# Redesigning a Small Helical Binder for a YgiT-Type Zinc Finger

The target here is a YgiT-type zinc finger protein from Gammaproteobacteria, and the sequence used may be one domain of a longer protein. Zinc fingers are small folds held together by a bound zinc ion. The binder is a 92-residue minibinder built from helices. Every structure and every outcome below was computed, with each mutant judged by the predicted complex and how favorable its interface looked; nothing was measured.

Target sequence: MDKVCNFCGNKNFRMKKVQYIYKHNGKYLIVDNVPCEECEYCGEQYFEAQSLKKIEADFNKIYFSGKEPKKKIQIPVEEFMDIESV

Starting binder sequence: ENFEELLKKPNITPRQIVEAAMEMARSEEERENIENVAKNAVYWAQKLGIKDEDEIYRLALDFADANGMRISKRIEEAIQELAKAISKLMNS

Structure prediction before any mutation:
Amino acid sequence: MDKVCNFCGNKNFRMKKVQYIYKHNGKYLIVDNVPCEECEYCGEQYFEAQSLKKIEADFNKIYFSGKEPKKKIQIPVEEFMDIESV
Amino acid sequence: ENFEELLKKPNITPRQIVEAAMEMARSEEERENIENVAKNAVYWAQKLGIKDEDEIYRLALDFADANGMRISKRIEEAIQELAKAISKLMNS
């Protein structure tokens, strides 16, 4: 049986490596070069459970077990009600 | 009920948890798969006395893997919420 995209039903996929932003309880981890399967028609991206388990484990090591990440970035945060009218 | 509303309640049930997970699916195949994952994760968490959210998350991913489920970012987020809700159930 041919696999199909769960979103659009198309049968054609490409293998890519993408940035994955893992968010858990208000904390973030950016993981570069995560393998995924991307639908060629709609662009929906699918990940293997093993890849997600590795990301989750790394997240926990960094935030709760003292692992130093490769690098850190700062992301500005805004409050919508404070944003000036256009 | 979605997970955000469900997690605010003082008491939740396995049925409510499974239904909330199914609401995050975008296709019938995805709905059936997440239903299966949710039911199994709740059942085995209860049977084995697993209360830790991280353990439940990994358990749910093991079921997803065993079913050949392809995991979109939306479904990964659903599994995070599922684990949180089951942990709440196990700790109530």

In the starting model, the binder used its fourth and fifth helices and the loop between them. From helix 4, binder L61 rested against target A49, L52 and K53, while binder R58 and D62 formed salt bridges with target E56 and K53. Binder Y57 lay against E56, and binder D54 sat near that same acid, a pairing of like charges.

In the loop, binder R70 hydrogen-bonded to target N6 and to the backbone of V4, and also touched Y46. Binder I71 nestled against target A49 and L52 and shared a backbone-to-backbone hydrogen bond with F47. Binder S72 touched Y46. Helix 5 ran along a target strand: binder K73, E76 and Q80 met residues from Y20 to H24, and K84 reached N25. Binder E30, on helix 3, touched N6.

Each mutant below was made from the working design, meaning the best one so far. A mutant that ranked higher became the new working design; otherwise the old one stayed.

## E to T at 30, D to Y at 54, D to R at 62 and E to K at 76

This mutant carried four replacements on three binder helices, and it ranked far lower than the starting design, which remained the working design. Before the change, E30 touched target N6, D54 sat near E56, D62 held a salt bridge with K53, and E76 hydrogen-bonded to Y20 while resting against Y22 and L52. Afterward the model gave no trustworthy placement, so the new side chains' contacts can't be read. R at position 62 would probably have repelled target K53, but four simultaneous changes leave the blame unassigned.

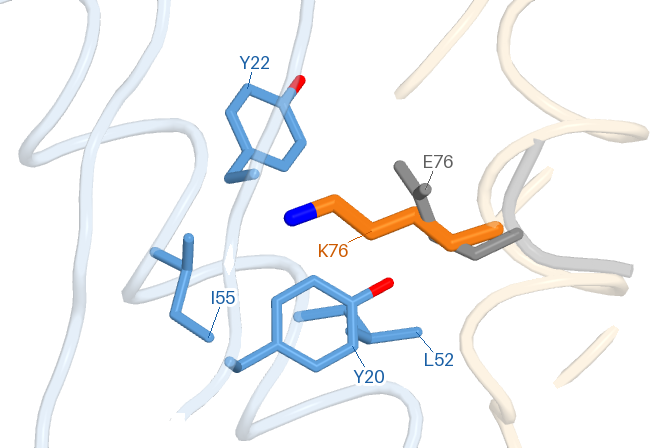
Close-up of E to K at position 76, laid onto the earlier design's pose, with the old side chain in gray, the new one in orange and target residues Y20, Y22, L52 and I55 in blue. Only one of the repeated predictions is pictured each time, with dashes for its possible hydrogen bonds; the discussion ignores those that don't recur across predictions.

## R to E at 26, E to L at 30, R to E at 70 and E to M at 76

This second set of four also ranked far lower, and the working design was unchanged. R26 had no steady contact with the target to lose. The other three did: E30 with N6, R70 with N6, Y46 and the backbone of V4, and E76 with Y20, Y22 and L52. The prediction again offered no reliable pose. Swapping R70 for an acid reversed the charge at a well-connected loop position, which may have hurt, though the set can't isolate that effect.

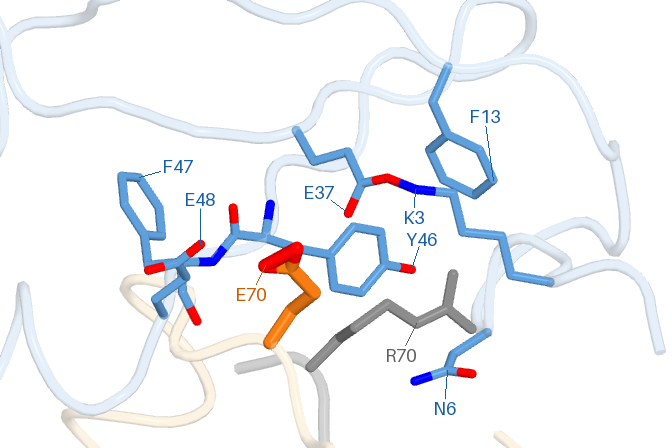
Close-up of R to E at position 70, laid onto the earlier design's pose, with target residues K3, N6, F13, E37, Y46, F47 and E48.

## E to T at position 76

Tested alone, this helix 5 replacement was expected to hurt binding badly, and it was not carried forward. E76 had hydrogen-bonded to target Y20 and lain against Y22 and L52. T76 only grazed Y20 and L52 and lost Y22 altogether. The likely reason is size: T is much shorter than E. The nearby loop changed too, as binder R70 gave up its hydrogen bonds to N6 and the V4 backbone and instead rested against N6 and F13. Binder D65 also came close to target E48, another acid.

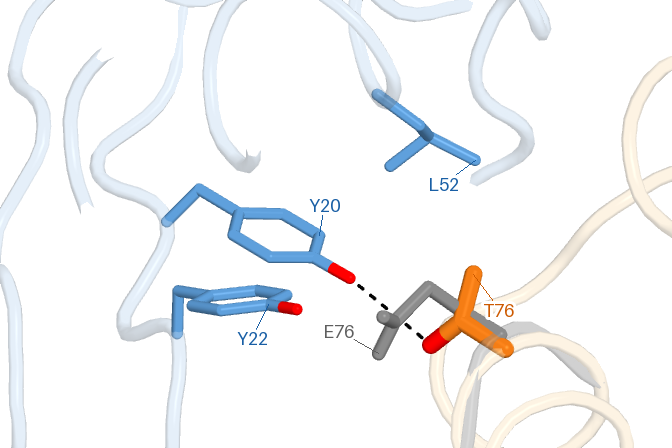
Close-up of E to T at position 76, with target residues Y20, Y22 and L52.

## I to V at position 71

Trimming this loop residue slightly gave a mutant that ranked lower, so I71 stayed. The backbone hydrogen bond with target F47 survived, as did the contact with L52, but V71 no longer touched A49. V is one carbon smaller than I, which plausibly left the nonpolar patch less well filled. Elsewhere, binder R70 lost its hydrogen bond to N6 and binder D65 picked up a contact with Q50.

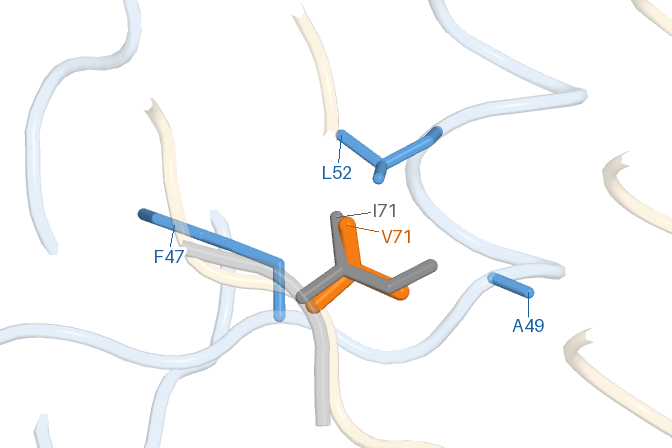
Close-up of I to V at position 71, with target residues F47, A49 and L52.

## E to Y at position 76

Putting a large aromatic side chain here ranked far lower, and E76 was kept. The old residue had combined a hydrogen bond to target Y20 with contacts to Y22 and L52. With Y76, the model could not settle on a dependable pose, so there are no new contacts to compare. Bulk is a reasonable suspect, since Y is considerably larger than E.

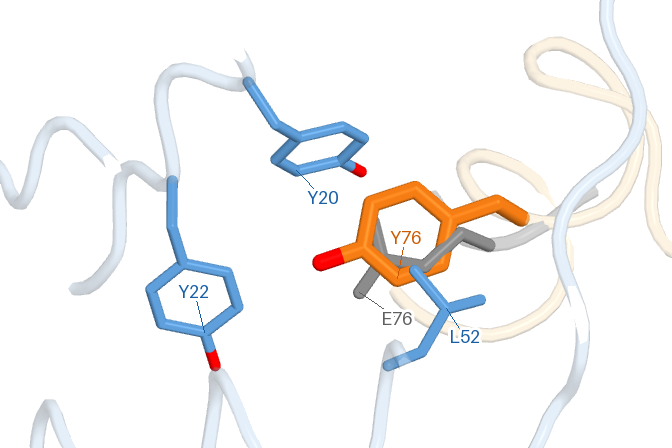
Close-up of E to Y at position 76, with target residues Y20, Y22 and L52.

## E to Q at position 76

This replacement, nearly identical in size and shape to the original, ranked higher, and the mutant became the new working design. Q76 kept every contact E76 had made: the hydrogen bond to target Y20 and the contacts with Y22 and L52. What it dropped was the negative charge, which had no positively charged partner among those three residues, and that may be why it was favored. Binder R70 also shifted, trading its hydrogen bonds to N6 and the V4 backbone for a salt bridge with target E37 and a contact with F13, while ending up near the like-charged K3.

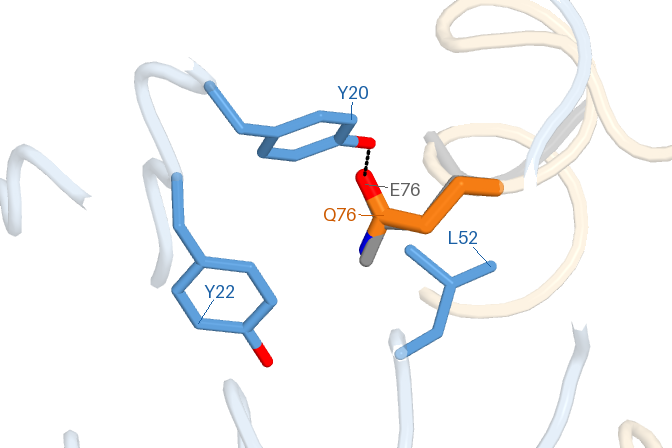
Close-up of E to Q at position 76, with target residues Y20, Y22 and L52.

## S to L at position 72

Enlarging this small loop residue was predicted to hurt a great deal, and S72 remained. L72 actually touched more of the target than S72 had, adding E44 to the existing contact with Y46. One plausible problem is that a greasy side chain gains little from sitting beside a charged residue such as E44. The neighborhood also rearranged: binder R70 lost its salt bridge with E37 and its contact with F13, moved away from K3, and regained the hydrogen bond to the V4 backbone. Binder R58 added a contact with E56. Those shifts don't fully account for so large a drop.

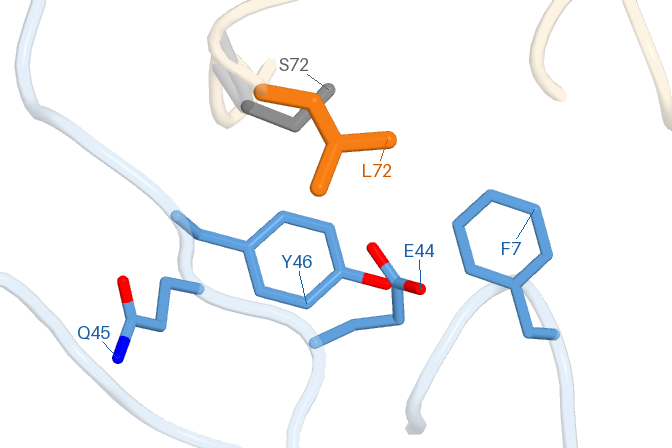
Close-up of S to L at position 72, with target residues F7, E44, Q45 and Y46.

## I to A at position 71

Cutting this side chain down to a single carbon ranked far lower, and the working design stood. I71 had rested against target A49 and L52, with its backbone bonded to that of F47. In the mutant, the binder was placed differently and A71 had no steady contact at all. The loss of nonpolar bulk is the likely cause, as A has little surface to offer the patch.

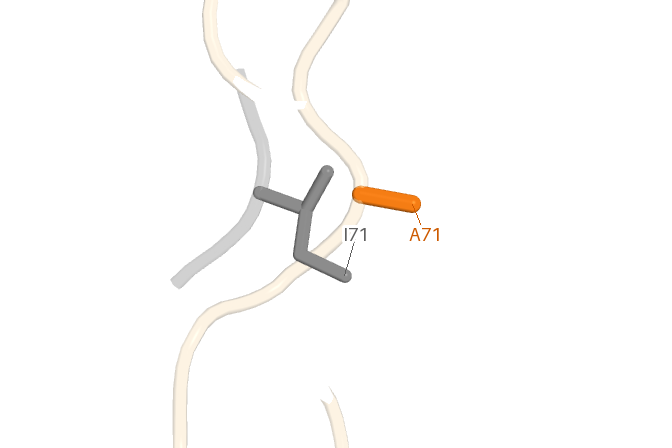
Close-up of I to A at position 71, with the old binder laid onto the new pose and no target residue close enough to be drawn.

## E to Q at 30, R to M at 58, L to E at 61 and Q to R at 76

This four-part mutant ranked far lower and was set aside. In the working design, E30 touched target N6, R58 formed a salt bridge with E56, L61 lay against L52 and K53, and Q76 bonded to Y20 beside Y22 and L52. The new pose was different, and none of the four new residues kept a steady contact. An acid in place of L61 would be a poor match for nonpolar L52, but the changes came together, so no single one can be held responsible.

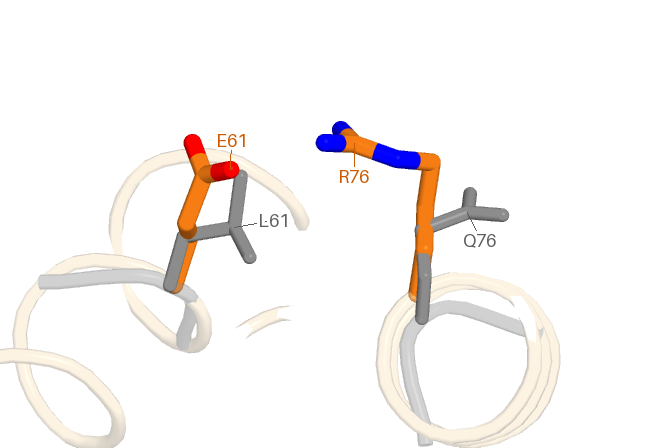
Close-up of Q to R at position 76 and L to E at position 61, with the old binder laid onto the new pose and no target residue close enough to be drawn.

## D to N at position 54

Removing the charge from this helix 4 residue left the ranking about level, and D54 was retained. D54 sat near target E56, an unfavorable neighbor, but also hydrogen-bonded to N60. N54 made only faint contact with H24, E56 and N60, while binder R58 gained a contact with E56. Perhaps the relief from repulsion and the loss of the hydrogen bond roughly canceled out.

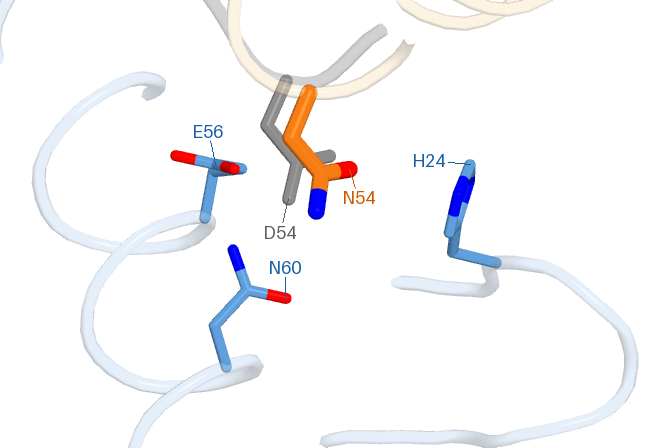
Close-up of D to N at position 54, with target residues H24, E56 and N60.

## Y to I at position 57

Exchanging this aromatic residue for an aliphatic one ranked lower, and Y57 stayed. I57 still touched target E56 and even added H24. Around it, binder S27 gained a hydrogen bond and a contact with N6, and binder E53 came to rest against H24. On the other side of the ledger, binder D54 lost its hydrogen bond to N60, D65 lost A49, and R70 moved away from K3. With gains and losses this mixed, the contacts don't clearly explain the result.

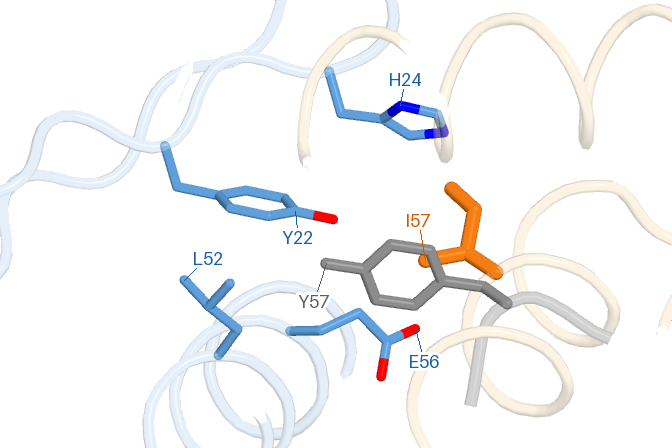
Close-up of Y to I at position 57, with target residues Y22, H24, L52 and E56.

## I to R at position 71

A long, positively charged side chain in this loop position ranked far lower, leaving the working design in place. The contacts with target A49 and L52 and the backbone bond with F47 all vanished as the binder adopted another pose, where R71 found no steady partner. A charge is probably a poor substitute for a nonpolar side chain next to A49 and L52.

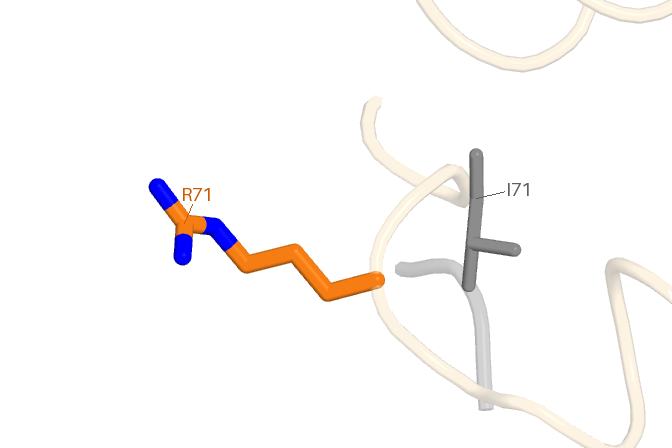
Close-up of I to R at position 71, with the old binder laid onto the new pose and no target residue close enough to be drawn.

## E to D at 53, D to I at 54, R to Y at 58 and I to K at 71

This combination was expected to hurt severely, and it went no further. Beforehand, E53 barely reached target H24, D54 bonded to N60 near E56, R58 held its salt bridge with E56, and I71 filled its place by A49 and L52. Afterward the pose had changed and all four positions lacked steady contacts. K71 again put a positive charge where a nonpolar residue had been, much as R71 did, so it may have contributed, but the other three changes keep that uncertain.

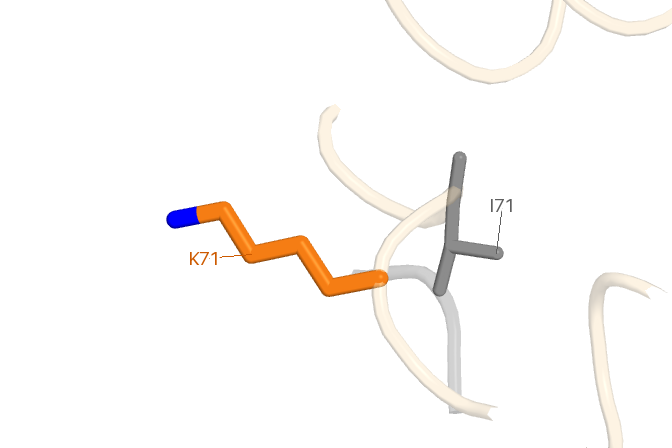
Close-up of I to K at position 71, with the old binder laid onto the new pose and no target residue close enough to be drawn.

## L to K at 61, D to K at 65, R to Y at 70 and S to Q at 72

This mutant, too, ranked far lower, and the working design held. L61 had touched target L52 and K53, D65 had touched A49, R70 had bridged to E37 and met F13 and Y46, and S72 had met Y46. In the altered pose, only K65 came near the target, with a faint contact to E56. K61 would have faced the like-charged K53 in the original arrangement, a possible source of trouble that this bundle can't confirm.

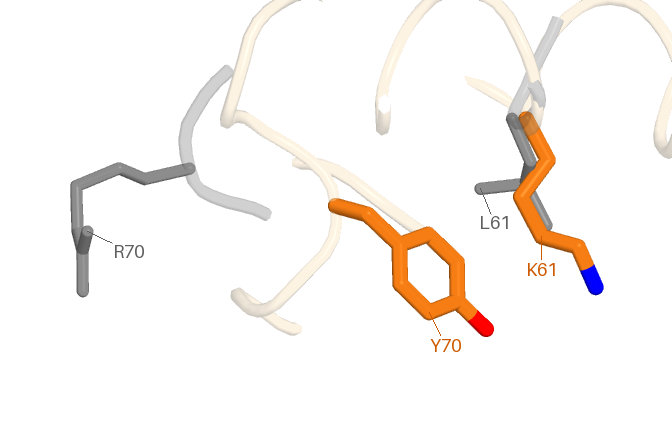
Close-up of R to Y at position 70 and L to K at position 61, with the old binder laid onto the new pose and no target residue close enough to be drawn.

## R to L at position 70

Replacing this charged loop residue with a nonpolar one ranked higher, and L70 entered the working design. R70 had formed a salt bridge with target E37 and touched F13 and Y46, but it also sat near K3, another positive charge. L70 gave up the salt bridge and F13, kept Y46 and gained N6. Losing the repulsion from K3 while keeping a nonpolar contact with aromatic Y46 may explain the gain. Binder R58 also added a contact with E56.

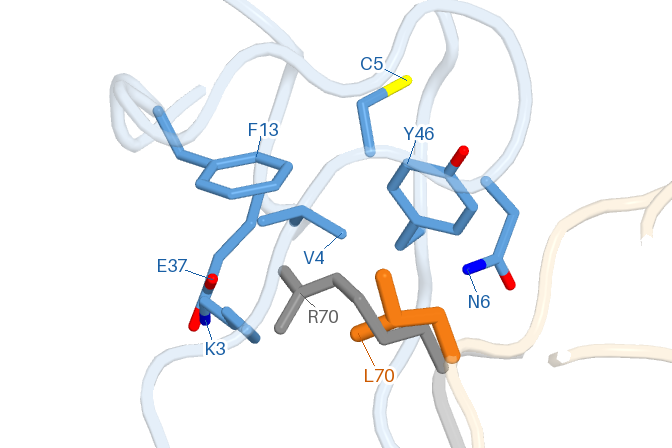
Close-up of R to L at position 70, with target residues K3, V4, C5, N6, F13, E37 and Y46.

## L to E at position 70

An acid in place of the new L ranked far lower, so L70 was kept. The contacts with target N6 and Y46 disappeared, and the binder settled into a different pose in which E70 touched nothing steadily. E can't offer the nonpolar surface that L gave Y46, which is a likely part of the problem.

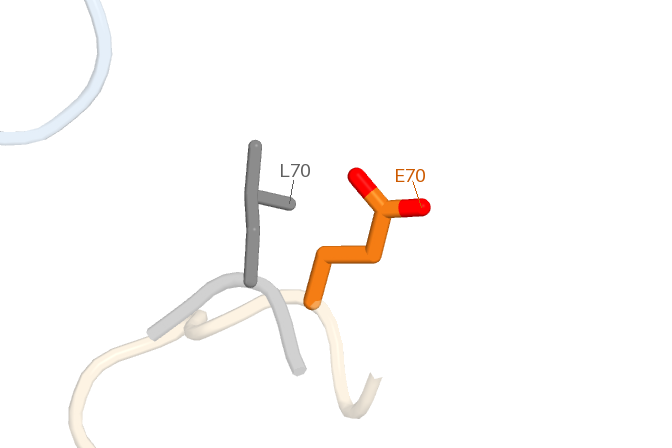
Close-up of L to E at position 70, with the old binder laid onto the new pose and no target residue close enough to be drawn.

## S to A at position 72

This small change, which removes only a hydroxyl group, ranked lower, and S72 stayed. A72 still touched target Y46. Binder E30 gained a hydrogen bond to N6, while binder L70 lost its contact with that same residue. S72 had no recorded hydrogen bond to the target, so the contacts give no firm reason for the drop.

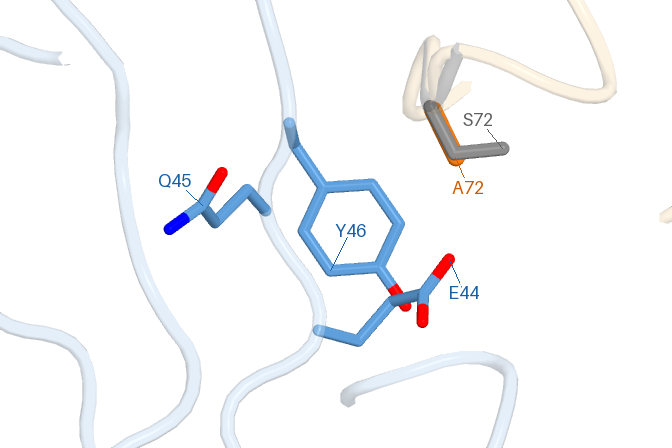
Close-up of S to A at position 72, with target residues E44, Q45 and Y46.

## Q to E at position 80

Adding a negative charge to this helix 5 residue ranked lower, and Q80 was retained. Q80 had hydrogen-bonded to target Y22 and to the backbone of K23, and rested against H24. E80 kept the bond to Y22, gained one to H24 and touched both residues, but lost the bond to the K23 backbone. That lost bond may be what counted, despite the gains nearby.

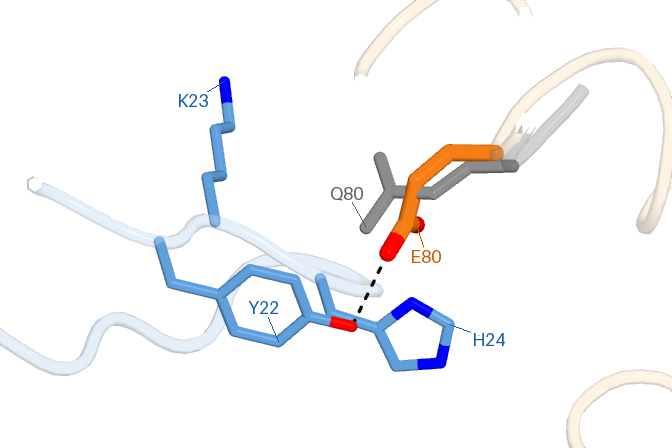
Close-up of Q to E at position 80, with target residues Y22, K23 and H24.

## V to I at 42, Y to E at 43, D to E at 65 and K to Q at 73

This group of four ranked higher and became the working design. Positions 42 and 43 had no steady contact with the target before or after. E65 kept the contact with target A49 but no longer sat close to the like-charged E48, as D65 had. Q73 preserved K73's contact with Y20 and its hydrogen bond to the backbone of I21. Easing the repulsion at E48 may have helped, but the gain belongs to the set as a whole.

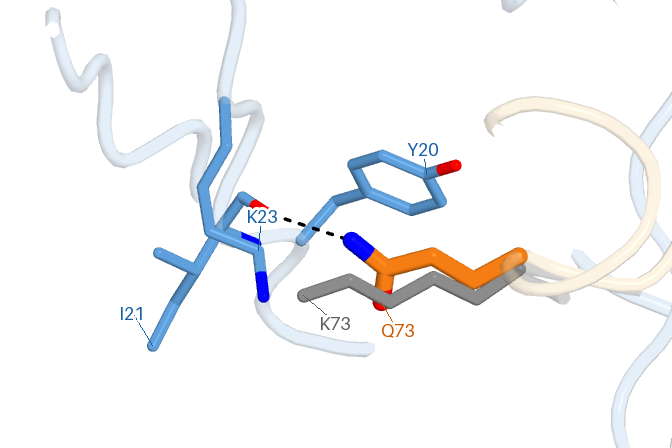
Close-up of K to Q at position 73, with target residues Y20, I21 and K23.

## The final design

The last working design was the best overall, and it ranked far higher than the starting one. It carried Q76, L70, I42, E43, E65 and Q73, and its predicted interface was a confident one.

Final binder sequence: ENFEELLKKPNITPRQIVEAAMEMARSEEERENIENVAKNAIEWAQKLGIKDEDEIYRLALDFAEANGMLISQRIQEAIQELAKAISKLMNS

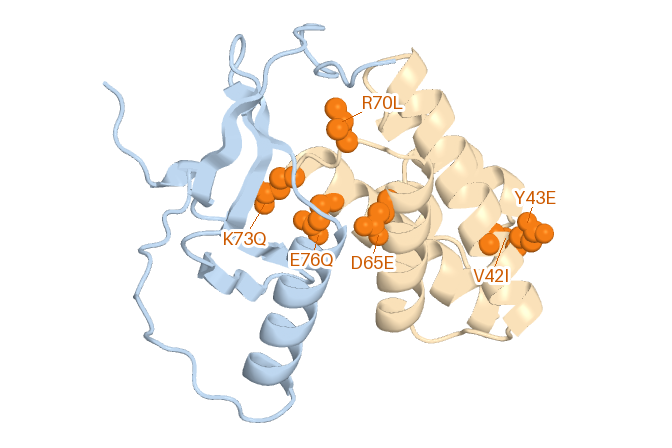
The whole final complex, with the target in pale blue, the binder in pale orange, and the side chains that differ from the start shown as orange spheres.

## What this target wants from a binder

The predictions favored a nonpolar anchor in the loop. At position 71, beside target A49 and L52, I outranked V, and both A and R ranked far lower. At position 70, near target N6 and Y46, L outranked R, and E was expected to hurt badly. Position 72, against Y46, favored S: L ranked far lower, and even A lost ground.

Along helix 5, the target's strand favored neutral, polar side chains of middling length. At position 76, Q did best beside Y20, Y22 and L52, while T and Y each ranked far lower. At position 80, Q was preferred to E. Q also served at position 73, though it was tested only as part of a group.

On helix 4, Y was favored over I at position 57, and position 54 accepted either D or N. L61 beside L52 and K53, R58 paired with E56, and D62 paired with K53 all persisted in the final model. Their replacements came only in groups, so their individual importance remains an inference. The same caution applies to E65.

What the predictions advise against is a charge or a cut-down side chain at position 71, an acid at position 70, a bulky nonpolar residue at position 72, and a short or aromatic one at position 76. Placing like charges face to face, such as a positive residue opposite K53, also looks unwise on general grounds, though no mutant here tested that alone.